The surface this nanobody covers is a mostly helical, largely hydrophobic patch on a putative polyhydroxyalkanoic acid system protein, where phenylalanines and aliphatic side chains sit alongside a few charged and polar ones. All the complexes described here are computed models, and every binding outcome is a prediction drawn from them, not a measurement.

Target sequence: MSAIHIHRHHQLGLPQARNIARQWATKAERKFDLRCHYISGDAQDTVRFERSGIQGTLQVRADQFELSAQLGFLFSAFAPSIEAQIAAQIDSLLHAHSTQPA

Starting nanobody: EVQLVESGGRLVRTGGSLRLSCAASGSTFSNLLFGWFRQAPGKEREVVALIDVDGGKTWHADFVKGRFTISRDNAKNTVYLQMNSLKPEDTAVYYCAALLSPYFRGYWGQGTQVTVSS

Numbering runs sequentially along each chain, not by an antibody scheme. At the start, the binder's framework residues F37, R45, V47, L50 and W108 cover target F73, L74, A77 and F78, and L33 of CDR1 also rests on F78. From CDR3, L99 meets target F75, F78 and I82, while S101, Y103, F104 and R105 extend the interface toward target F32, D33, R51 and Q85. Each variant is made from the best design so far, the baseline, and compared with it.

Set against the starting baseline, the R105Y variant is predicted to bind less well. The CDR3 arginine forms a salt bridge with target D33, which a neutral tyrosine cannot keep. Losing that pairing may be the cost, but the variant cannot be placed reliably on the target, so its contacts are unknown. R105 stays.

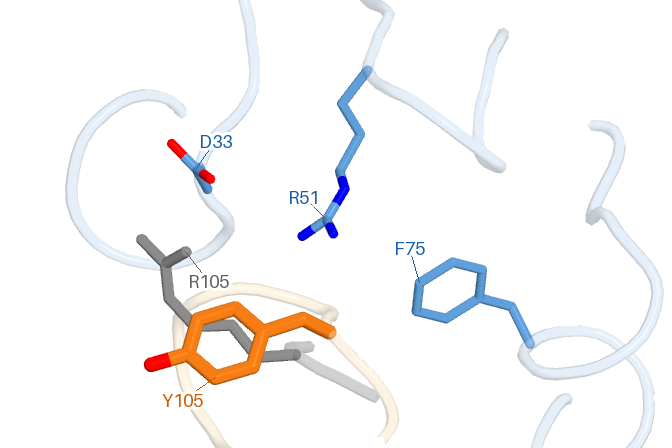
R105Y, with the variant laid onto the earlier pose, shows the old side chain in gray, the new one in orange and target D33, R51 and F75 in blue. Dashes in these pictures mark polar contacts in a single prediction; a bond that most other predictions lack is treated as absent in the text.

With F104L installed, the nanobody is expected to be a far better binder. The CDR3 phenylalanine lies against target F32, I54, F75, I82 and Q85. Leucine keeps F32, I82, Q85 and the backbone hydrogen bond to R51, gives up I54 and F75, and adds I86. Binder Y103 meanwhile trades its backbone bond to R51 for contact with target K31, and binder V47 leaves target A77. The smaller, more flexible side chain probably lets the loop seat more comfortably. F104L joins the baseline.

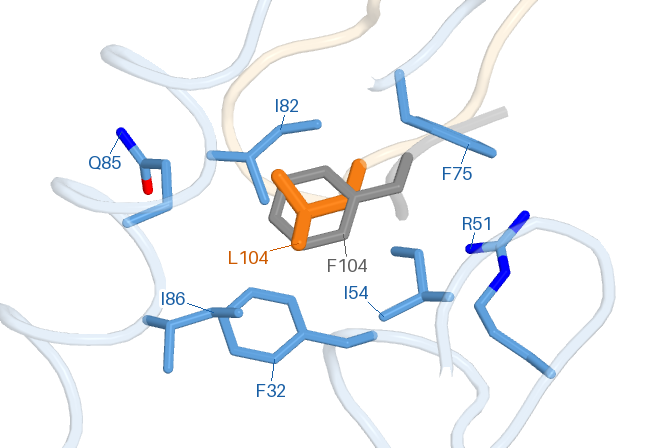
F104L is shown among target F32, R51, I54, F75, I82, Q85 and I86.

Given Y103T, predicted binding drops sharply. This CDR3 tyrosine leans on target K31, and an aromatic ring makes a good surface for a lysine's long side chain. Threonine is probably too short to substitute, although there is no trustworthy model of its complex to check. The tyrosine is kept.

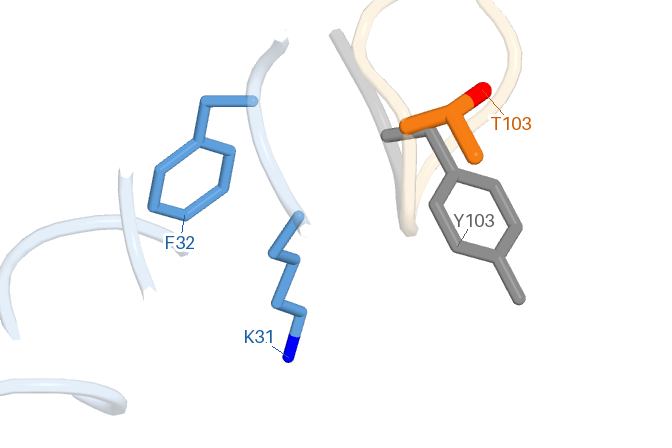
Y103T appears beside target K31 and F32.

Per the model, binding after A98E moves steeply downward. The alanine, at the base of CDR3, only grazes target L74, and the glutamate variant has no dependable placement. A longer, charged side chain is plausibly hard to accommodate so near a hydrophobic surface. A98 remains.

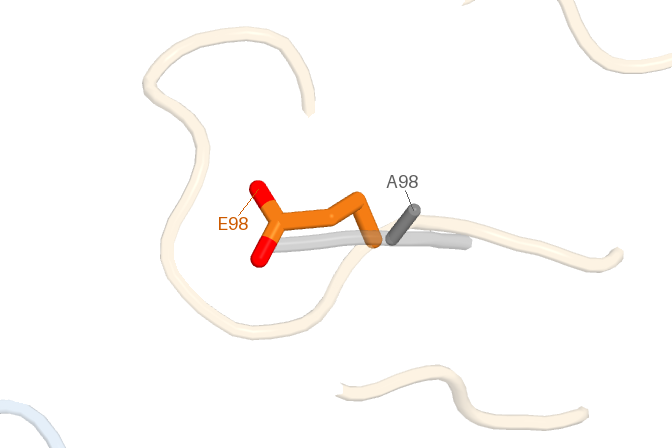
A98E is shown with the variant laid onto the earlier pose and no target residue close enough to draw.

Versus the baseline, S101T is predicted to bind about equally well. The CDR3 serine hydrogen-bonds to target Q85, whereas threonine merely brushes it, and binder P102 comes against target K31. Either the hydrogen bond is worth little or the new contact offsets its loss. The replacement is not carried forward.

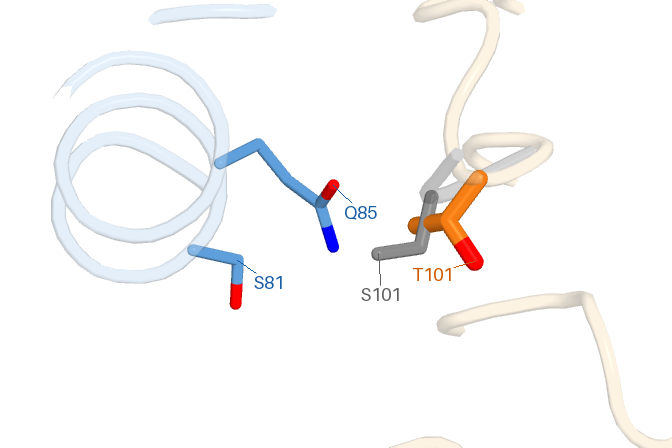
S101T is drawn with target S81 and Q85.

The L33A variant comes out far inferior to the baseline in computed binding. At this CDR1 position both leucine and alanine contact target F78, so the contacts alone do not explain so large a loss. Presumably a methyl group covers too little of the ring. L33 is retained.

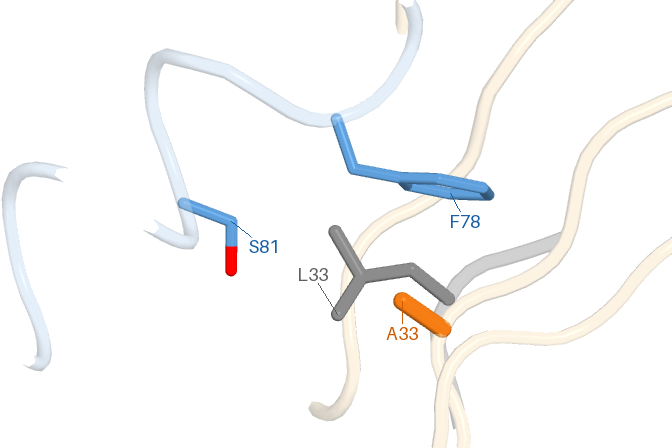
L33A is seen next to target F78 and S81.

With S101L in place, the nanobody is predicted to be a better binder. The serine's hydrogen bond to target Q85 gives way to leucine packing against the same residue, and binder P102 again reaches target K31. That K31 contact also appears with threonine, without a net gain, so the larger nonpolar side chain is the likelier source of the benefit. The baseline now carries F104L and S101L.

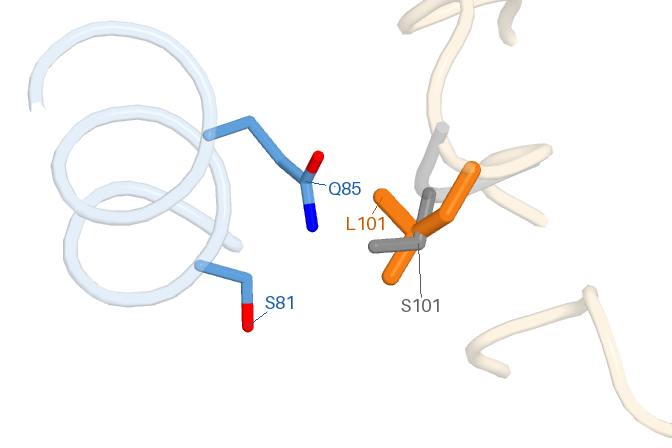
S101L is shown with target S81 and Q85.

Modelled binding falls with Y107W. Either ring at this CDR3 position only skims target L74, but in the variant binder L101 and L104 both lose contact with target Q85. The bulkier indole may shift the loop while adding nothing of its own. Y107 stays.

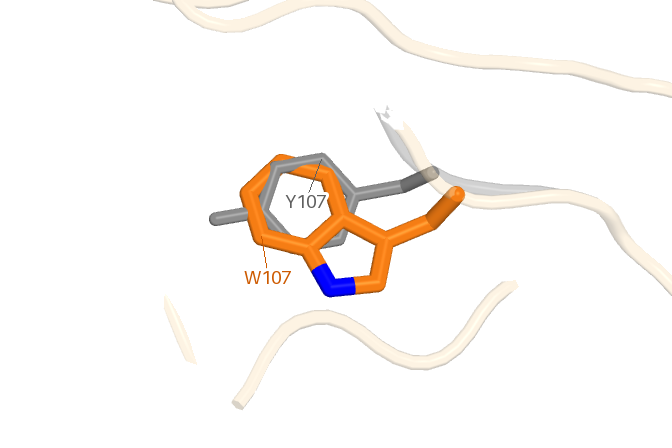
Y107W is shown with no target residue near enough to be drawn.

After L99W, computed binding moves neither up nor down appreciably. The CDR3 leucine touches target F75, F78 and I82, while tryptophan keeps only F75 and the binder adopts a different pose. The tie therefore compares two arrangements, and does not show that tryptophan fits the original one. The baseline is unchanged.

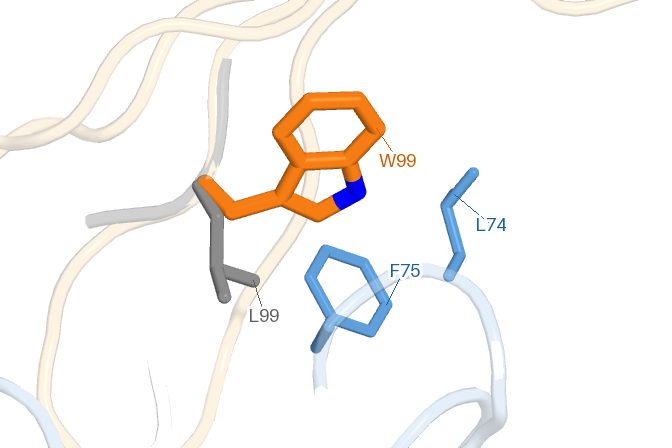
L99W is shown with the old binder laid onto the new pose, beside target L74 and F75.

Compared with the baseline, P102E is predicted to bind better. Proline at this CDR3 position already rests against target K31; glutamate preserves that contact and adds a salt bridge to the lysine. Binder L101 also gains target S81 and I82, while binder L104 loses Q85. The charge pairing is a natural explanation, though releasing proline's backbone constraint may also help the loop settle. P102E enters the baseline.

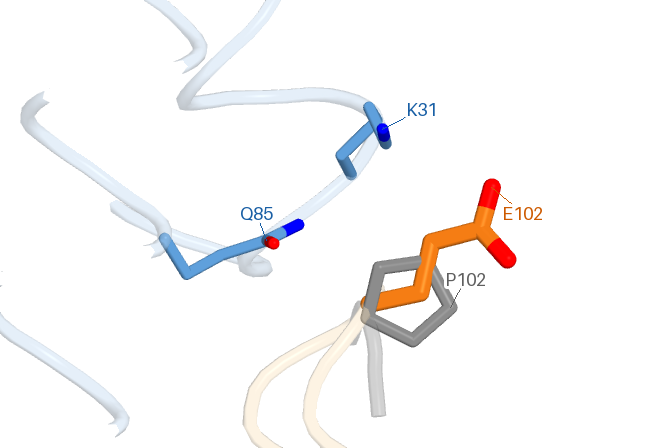
P102E is drawn with target K31 and Q85.

Set against this new baseline, the E102G variant has weaker predicted binding. The packing and salt bridge with target K31 disappear, leaving only glancing contact with K31, F32 and Q85. Glycine offers no side chain to the target and may also loosen the loop, so E102 is kept.

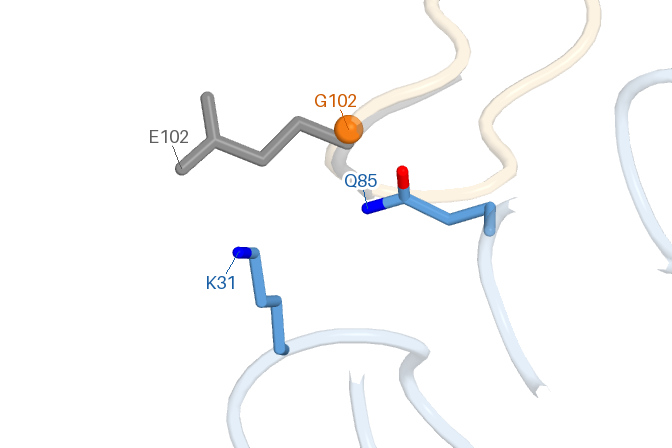
E102G appears alongside target K31 and Q85.

With L104Y installed, the nanobody is expected to be a poorer binder. In the current baseline, the leucine sits against target F32, I54 and I82, with its backbone bonded to R51. Tyrosine retains all of this and adds a hydrogen bond to Q85, so the contacts do not account for the decline. Since phenylalanine also trails leucine, an aromatic ring seems to suit this site less well. L104 stays.

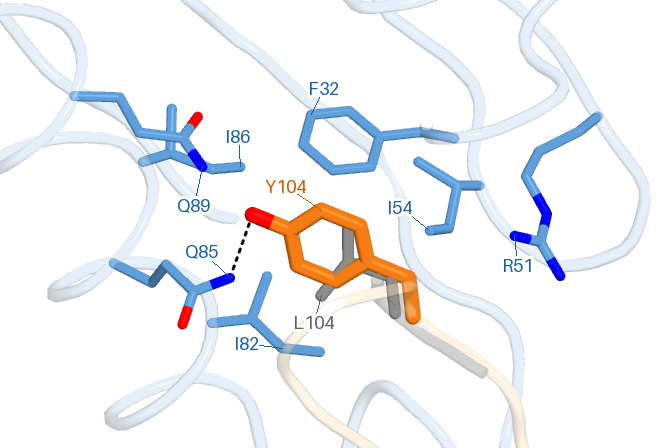
L104Y is shown among target F32, R51, I54, I82, Q85, I86 and Q89.

Given E102N, predicted binding stays about level. Asparagine gives up the packing and salt bridge with target K31 and hydrogen-bonds to Q85 instead. Taken with proline and glycine, this suggests that the position benefits from a polar side chain that finds a partner, and that the charge itself is dispensable. The baseline keeps glutamate.

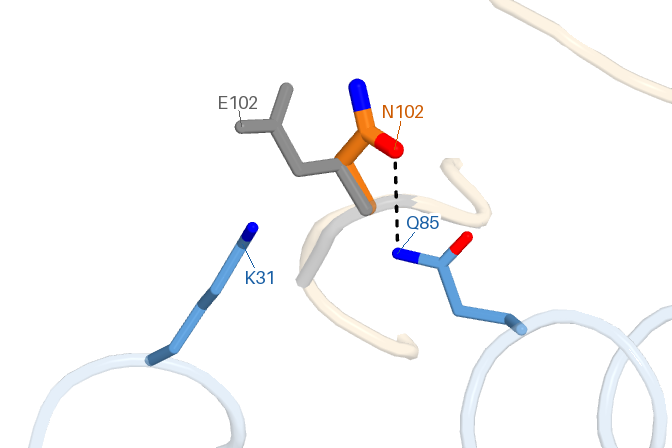
E102N is seen with target K31 and Q85.

In the model, G35M shifts binding in neither direction to any real extent. The CDR1 glycine scarcely reaches target F78, whereas methionine lies against F73, L74, A77 and F78. Binder F37, however, loses L74 and A77, so the methionine seems mostly to take over surface that is already covered. It is not adopted.

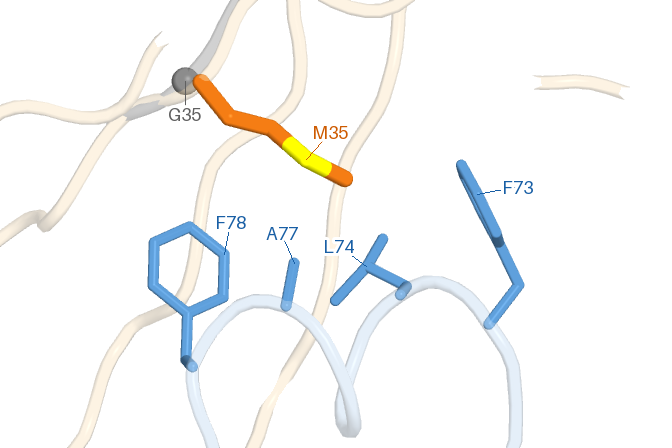
G35M is drawn with target F73, L74, A77 and F78.

Versus the baseline, L33Q is computed to bind about as well. Glutamine maintains the leucine's contact with target F78 and adds a hydrogen bond to S81. Read alongside the alanine result, this implies that side-chain size matters more here than strict hydrophobicity. Leucine remains in place.

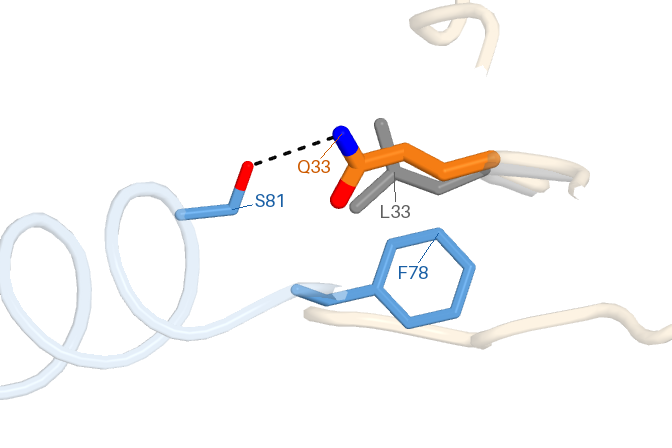
L33Q is shown beside target F78 and S81.

The L99V variant is essentially indistinguishable from the baseline in predicted binding. Valine holds on to target F75 and F78 and exchanges I82 for L74. One hydrophobic contact apparently compensates for the other, and L99 is retained.

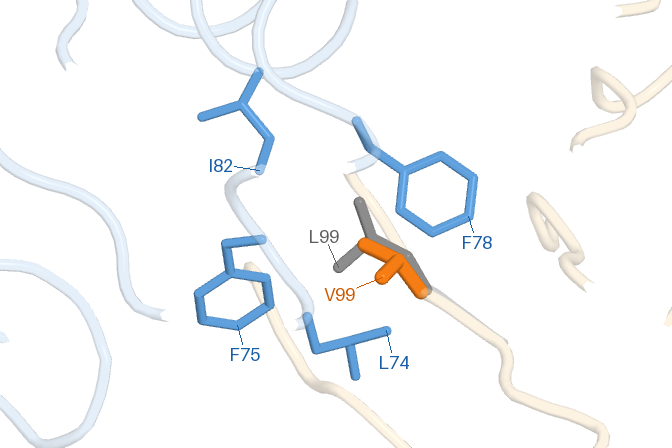
L99V appears with target L74, F75, F78 and I82.

The best design overall combines S101L, P102E and F104L, all in CDR3. Its interface is modelled with confidence, and it is predicted to bind far better than the starting nanobody.

Final sequence: EVQLVESGGRLVRTGGSLRLSCAASGSTFSNLLFGWFRQAPGKEREVVALIDVDGGKTWHADFVKGRFTISRDNAKNTVYLQMNSLKPEDTAVYYCAALLLEYLRGYWGQGTQVTVSS

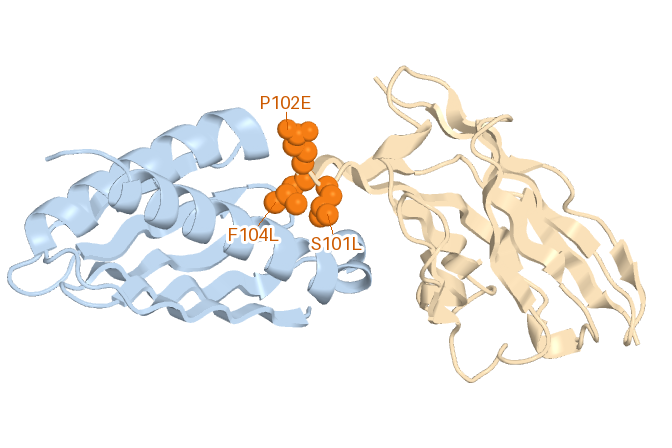
The whole final complex is shown with the target in pale blue, the binder in pale orange and the side chains that differ from the start as orange spheres.

What the predictions favor against this target is broad, mostly hydrophobic coverage of its helical patch. Binder F37, R45, V47, L50 and W108 cover target F73, L74, A77 and F78, although none of these framework positions is varied here. Binder position 33 needs enough side chain to cover target F78, with leucine or glutamine serving equally. Position 99 tolerates hydrophobic residues of different sizes, though tryptophan comes with a change of pose.

Further along CDR3, the models prefer leucine at 101 against target S81, I82 and Q85; glutamate or asparagine at 102, pairing with target K31 or Q85 respectively; tyrosine at 103 against K31; and leucine at 104 among target F32, I54 and I82, its backbone bonded to R51. Arginine is favored over tyrosine at 105, even though its salt bridge to target D33 is not among the final contacts.

The predictions argue against cutting back binder positions 33, 102 or 103 to small side chains, and against glutamate at 98, an aromatic ring at 104 or tryptophan at 107. An added hydrogen bond or extra contact does not by itself improve predicted binding, and has to be weighed against what it displaces.